Redesigning a minibinder against a bacterial toxin

The starting design is a 68-residue minibinder that lays its first strand alongside a strand of the target, a bacterial toxin, with helices on either side.

Target: MRVVKETFGFDWDEGNREKPRSHGLTPEETEEAFFDENKVAFADWKHSAKEQRITLLGKTKKGRLLNITYMIRAKKIRIITARPINRKEVALYEKAA

Starting design: DELEEARREARRRYSTPEPIGYYEEGVPMIIPMEFKGRDYVVLVRVVNGRMNFDAFRNMDELMEYLSQ

Backbone model:
Amino acid sequence: MRVVKETFGFDWDEGNREKPRSHGLTPEETEEAFFDENKVAFADWKHSAKEQRITLLGKTKKGRLLNITYMIRAKKIRIITARPINRKEVALYEKAA
Amino acid sequence: DELEEARREARRRYSTPEPIGYYEEGVPMIIPMEFKGRDYVVLVRVVNGRMNFDAFRNMDELMEYLSQ
């Protein structure tokens, strides 16, 4: 199952719209990473709360690598945090691609 | 051996998609797993619609595997 294919888009509201901007990212750039065919995902399900979270390593159209934490809520992608990737994560992204 | 047991446990725990839509064809999913008092790193991949599970003792071993 594909996350993008199985959702009705992205869930933005006042509570999360500004999260990407604290790291100089637009909502549009953040969304682009979900369409990266070389993206890599992480989960920690042994400590699951009511809402499970996934961390995505993905690339924007301009080649910027991002670390994005999100959840699926009401069949939409809700972005929780977004930041540029760090050096350790770059190595993982490149080996997994 | 211990890794094969861990791989089978990972398949048991993570084959069911109760969390909706988290697995995608060609997108690796990396999951920390504690089993029988030891920590493992699980790699889940969907290849041609079939789920594949691998278990590693740590991230370094997973990354070495991926570089082959």

Binder P28 and I30 make backbone hydrogen bonds to target A41 and A43. On one side, binder Y14, Y22, Y23 and I31 gather around target W45. On the other, M59, M63 and L66 of the binder's third helix meet the target helix bearing L92, K95 and A96. All structures and outcomes here come from computational predictions of the interface, not from measurements. Each step changes binder residues in the parent sequence, the best design up to that point.

1. D39Y+S67R changes a second-strand residue that grazes target K46 and a third-helix residue that grazes target K95. According to the structural model, it decreases binding. Binder Y39 finds no steady partner, and R67 puts a positive charge beside target K95, so repulsion may contribute. We keep the parent sequence.

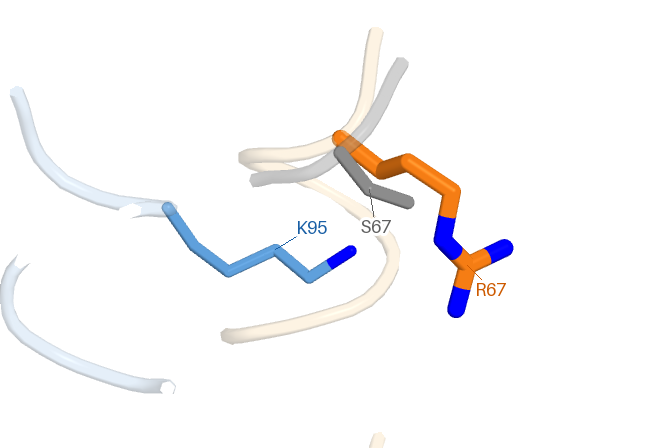
S67R near target K95, with the old side chain gray, the new one orange and target residues blue. These views use one predicted model apiece and draw its polar contacts as dashes; the text follows the consensus of the predictions, so the two can differ.

2. E24I+P28A alters the loop before the first strand. Binder E24 touches target R2 and V3, hydrogen-bonds to the V3 backbone and forms a salt bridge with target K39, while binder P28 rests on target V40. I'd call this a heavy loser for predicted binding. The model cannot place the variant reliably. Isoleucine cannot make the salt bridge and alanine loosens the loop, so either could be responsible.

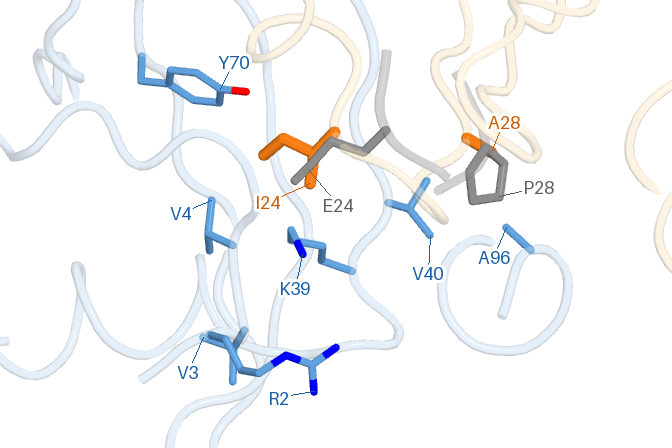
E24I+P28A among target R2, V3, K39 and V40.

3. Y22F+Y23L+I30D changes both tyrosines adjoining the end of helix 2, which touch target W45, and the strand isoleucine against target F42 and L92. Binder Y22 also reaches target I54, I72 and the Q52 backbone. Versus the parent sequence, the variant is predicted to bind far worse. Its position is uncertain, but a carboxylate between hydrophobic side chains would be costly, and phenylalanine lacks tyrosine's hydrogen-bonding hydroxyl.

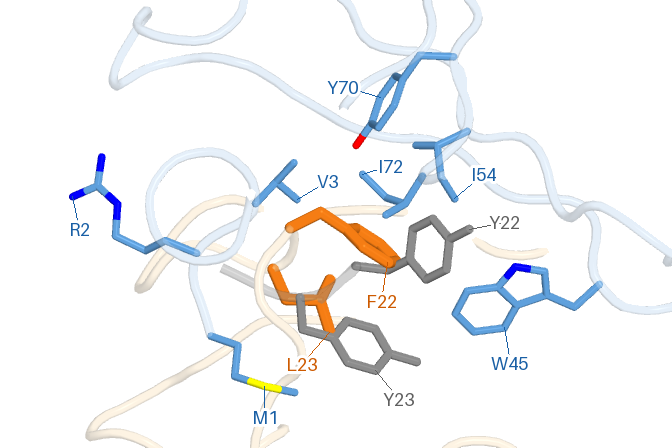
Y22F+Y23L, laid onto the earlier design's pose, near target W45, I54 and I72.

4. Y23W+I30W enlarges the loop residue on target W45 and the strand residue on target F42 and L92. In the model, this variant looks like a much worse binder than the parent sequence. Binder W23 keeps its contact and W30 adds target V40 and A96, but binder M59 loses target L92 and M63 loses target A91. The bulky ring may wedge the third helix away.

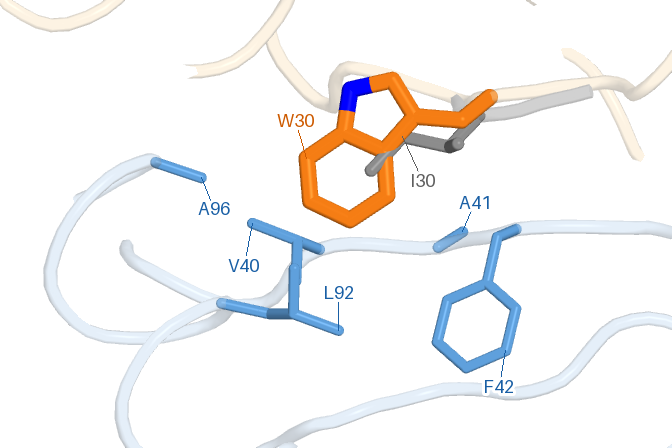
I30W with target V40, F42, L92 and A96.

5. E24Y+I30V+I31V replaces the glutamate paired with target K39 and shortens the strand isoleucines on target F42 and L92 (binder I30) and target W45 (binder I31). These changes sharply decrease the binder's predicted affinity. No dependable complex emerges. I suspect lost charge pairing together with thinner packing on both faces of the strand.

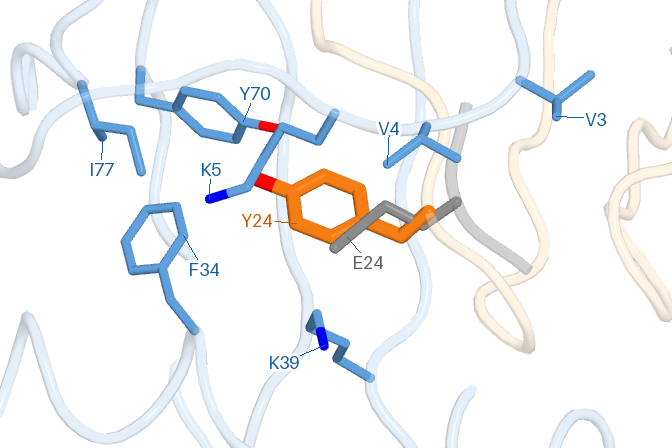
E24Y near target V3, K5, F34 and K39.

6. Y14F+P28W+M29R changes a first-helix contact with target W45, the proline on target V40 and the methionine lying across target A41, F42 and I54. According to the model, binding decreases greatly. The binder has no trustworthy placement. Arginine would bring charge to a nonpolar patch, and tryptophan might crowd the entry to the strand.

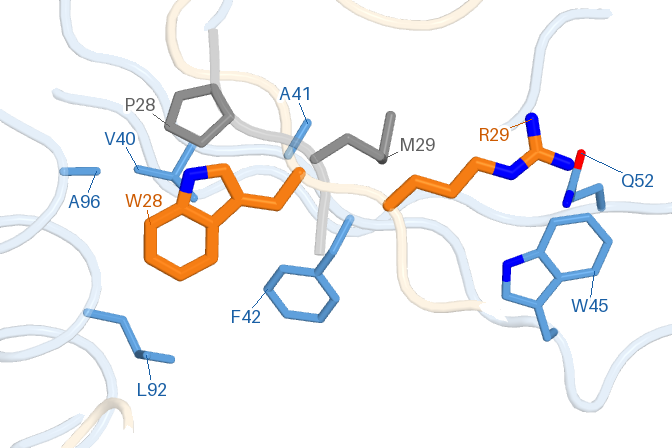
P28W+M29R near target V40, A41, F42 and W45.

7. V27A+I30T+I31R trims the loop valine against target K39 and makes polar the strand residues covering target F42, L92 and W45. I'd call it a big loser for modelled binding. The geometry is too uncertain to read, though losing hydrophobic cover along the paired strands is a plausible cause.

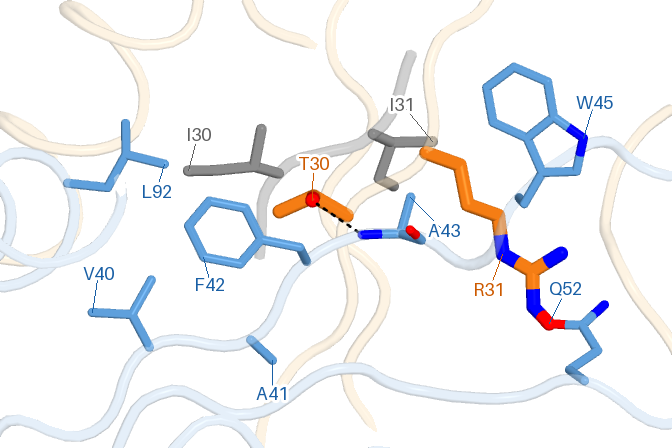
I30T+I31R near target F42, A43, W45 and L92.

8. P19I+G21S changes the second helix, where binder P19 has no steady target contact and G21 only brushes target V3. Versus the parent sequence, it is predicted to bind better. Binder I19 now leans on target W45, while S21 still only brushes target V3. The added hydrophobic contact is the visible explanation, but replacing proline and glycine may also steady the helix. This becomes the parent sequence.

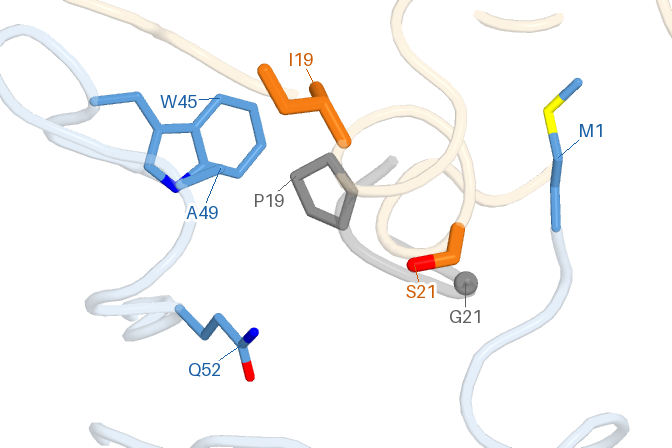
P19I+G21S with target M1, W45, A49 and Q52.

9. I30W+P32Q changes the strand isoleucine on target F42 and L92 and a proline lightly touching target A43 and D44. The modelled variant looks like a far worse binder than the parent sequence. Binder W30 again reaches target V40 and A96, and Q32 gains a backbone hydrogen bond with target A43 and contact with D44. These gains don't explain the result, though the tryptophan shared with step 4 is suspect.

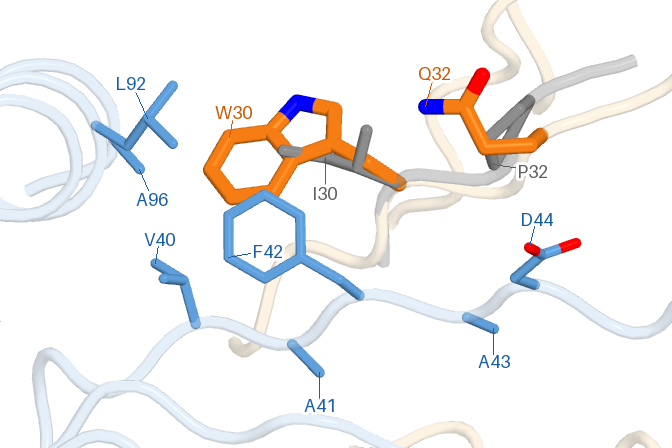
I30W+P32Q with target V40, F42, A43, D44 and L92.

10. Y23W+M51I+M59L changes the tyrosine on target W45, a third-strand residue with no steady target contact, and the methionine on target L92. Together they decrease predicted affinity. Binder W23 leaves target W45 and skims R2, binder L59 scarcely reaches target L92, and binder I51 makes no steady contact. Looser packing on both flanks probably accounts for it.

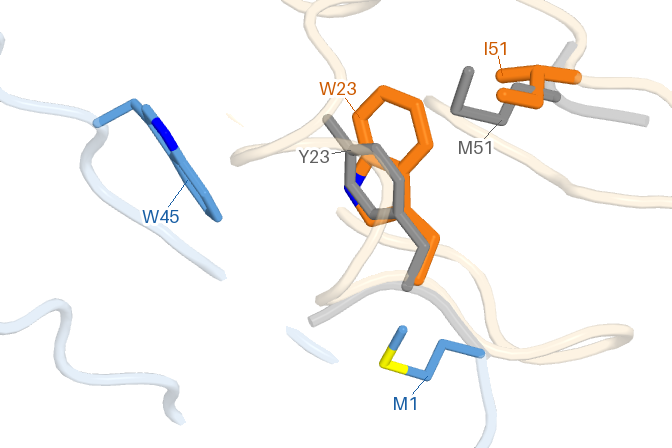
Y23W+M51I with target M1 and W45.

11. Y23R+D39P replaces the same tyrosine on target W45 and a second-strand aspartate that now has no steady partner. According to the model, this decreases binding. Binder R23 only grazes target R2 and A41, and binder I31 loses target W45, although binder E18 gains it. The cluster seems to rearrange without the aromatic ring, and the new proline could also distort the binder's sheet.

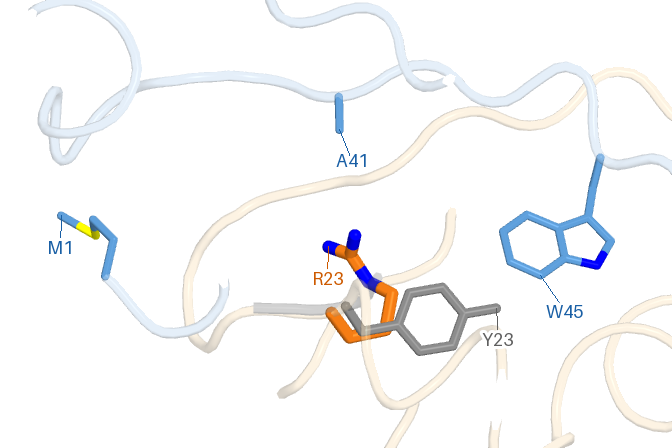
Y23R with target M1, A41 and W45.

12. P28V+L66P changes the proline on target V40 and the third-helix leucine on target K95 and A96. I'd call it about neutral for predicted binding. Binder V28 preserves the contact with target V40 and the backbone bond to A41. Binder P66 largely lets go, and binder Y23 loses target W45, but binder M63 and Y65 gain backbone hydrogen bonds to target K95. Gains and losses may cancel, and the parent sequence stays.

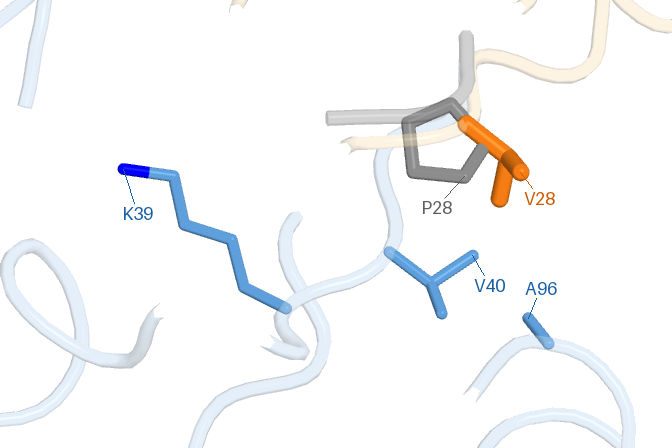
P28V with target K39, V40 and A96.

13. M29Y+Y40F+A55V changes the strand methionine, which now touches target A41, F42, A43, W45 and I54, plus residues in the binder's second and third strands with no steady target contact. Versus the parent sequence, the prediction is better binding. Binder Y29 retains only target A41, binder F40 and V55 stay off the interface, and binder P32 settles against target D44. The contacts hardly explain the gain; better packing within the binder is one possibility. All three changes enter the parent sequence.

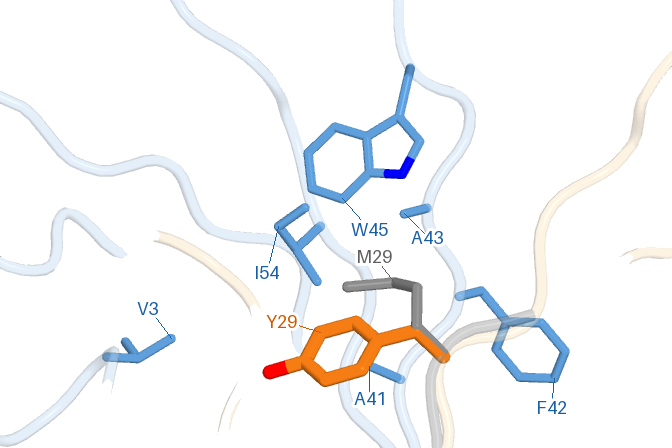
M29Y with target A41, F42, A43, W45 and I54.

14. Y22R+M59I replaces the tyrosine nestled among target W45, Q52, I54 and I72, and the methionine on target L92. This looks like a much worse binder in the model. Binder R22 keeps target W45 and I72 and hydrogen-bonds to Q52, but loses I54. Binder I59, like leucine earlier, falls almost short of target L92, suggesting that methionine's reach matters.

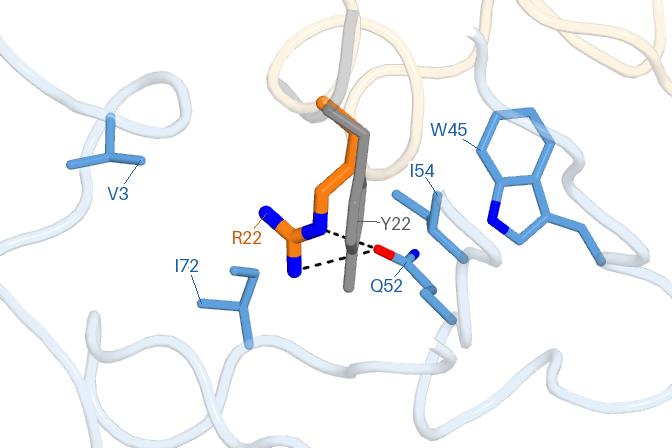
Y22R among target W45, Q52, I54 and I72.

15. Y22H+E25D changes that same nestled tyrosine and a loop glutamate without a steady target partner. The pair decreases the binder's computed affinity. Binder H22 holds target W45 and I54 but loses Q52 and I72, while binder D25 gains a salt bridge to target R2. That charge pair apparently cannot make up for a smaller ring in the pocket.

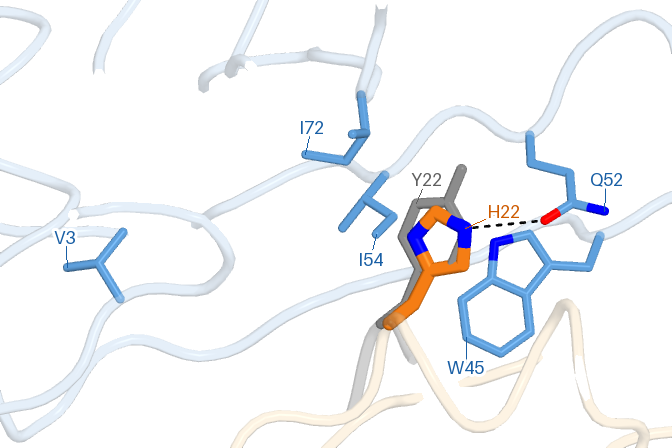
Y22H among target W45, Q52, I54 and I72.

16. V27S+P32R changes the valine against target K39 and the proline against target D44. According to the model, binding falls steeply. Binder S27 only skims target E37 and K39. Binder R32 gains a backbone bond with target A43 but forms no salt bridge to D44, and binder Y22 loses target Q52. As in step 9, the extra backbone bond may be a poor trade for proline's rigidity.

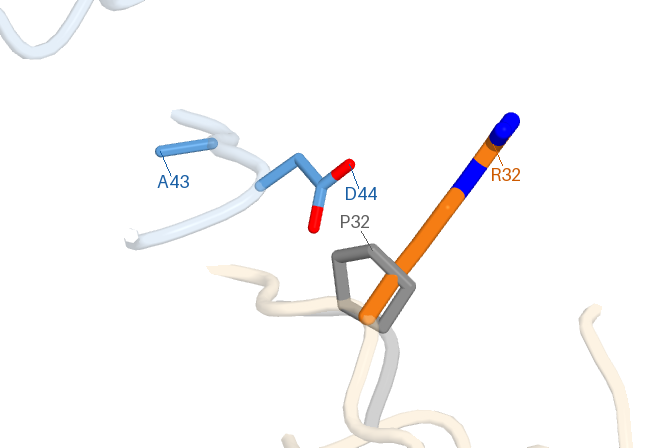
P32R beside target A43 and D44.

17. V27W+I30K changes the loop contact with target K39 and the strand contact with target F42 and L92. I'd call it a severe loser for predicted binding. The model finds no convincing arrangement. Lysine probably suits this hydrophobic site no better than aspartate, though the tryptophan could also interfere.

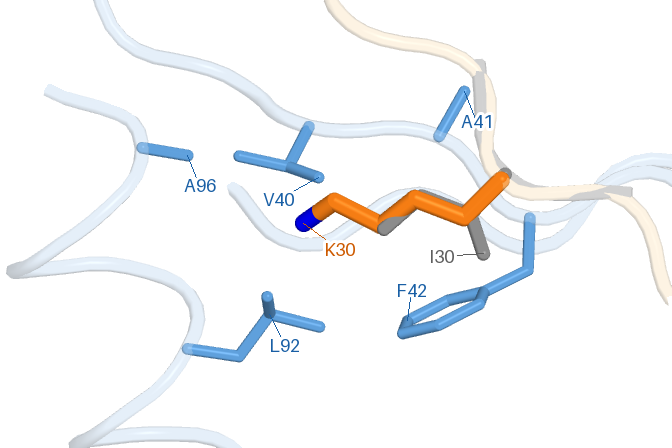
I30K, laid onto the earlier design's pose, near target V40, F42 and L92.

18. Y23F+I30V removes the hydroxyl from the tyrosine on target W45 and a methylene from the isoleucine on target F42 and L92. Versus the parent sequence, it is expected to bind worse. Binder F23 keeps its contact and V30 keeps the backbone pairing, but binder V30 and M59 both lose target L92. Valine seems too short, and a new salt bridge from binder D39 to target K46 does not compensate.

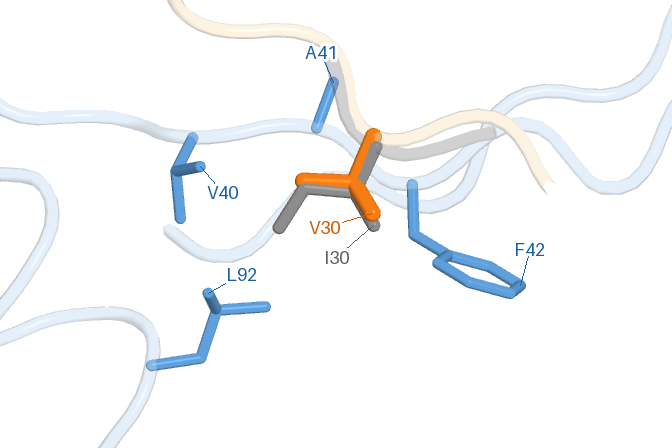
I30V with target V40, A41, F42 and L92.

19. Y22D+Y23F+L66T changes the tyrosine among target W45, Q52, I54 and I72, its neighbor on target W45, and the leucine on target K95 and A96. As modelled, it looks like a far worse binder. Binder D22 and F23 touch only target W45, and binder T66 trades packing for a hydrogen bond to the target K95 backbone. Binder I30 also loses target L92. Since position 66 changed without net cost in step 12, I mainly suspect the aspartate in the hydrophobic pocket.

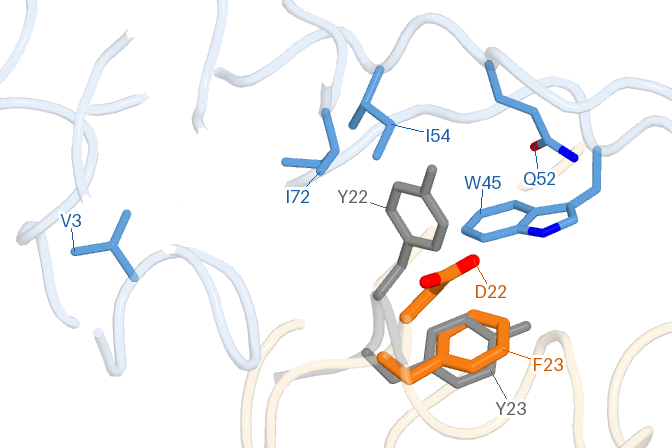
Y22D+Y23F near target W45, Q52, I54 and I72.

The best design overall comes from step 13 and carries P19I+G21S+M29Y+Y40F+A55V. It is predicted to bind far better than the starting design, with a confidently modelled interface.

Final design: DELEEARREARRRYSTPEIISYYEEGVPYIIPMEFKGRDFVVLVRVVNGRMNFDVFRNMDELMEYLSQ

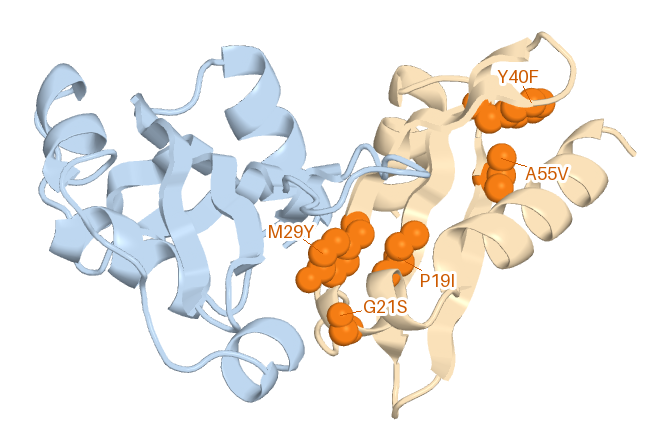
The final complex, with the target pale blue, the binder pale orange and side chains that differ from the start as orange spheres.

What does this target want? Changes always came in groups, so individual preferences remain inferences. The predictions favor a binder strand paired with target A41 and A43 and hydrophobic on both faces. Isoleucine fits binder position 30, against target F42 and L92, where every variant with a smaller, larger, polar or charged residue fares worse. Around target W45, they favor binder Y14, I19, Y22, Y23 and I31, with Y22 also filling the pocket at target I54 and I72.

At the edges, the predictions favor binder E24 and V27 beside target K39, P32 against target D44, and long, flexible methionines at binder 59 and 63 against target L92. Binder positions 28 and 66 allow some variation, and 29 accommodates tyrosine. They disfavor charge in the hydrophobic sites, probably a positive residue facing target K95, and giving up well-fitted packing for an extra hydrogen bond or salt bridge.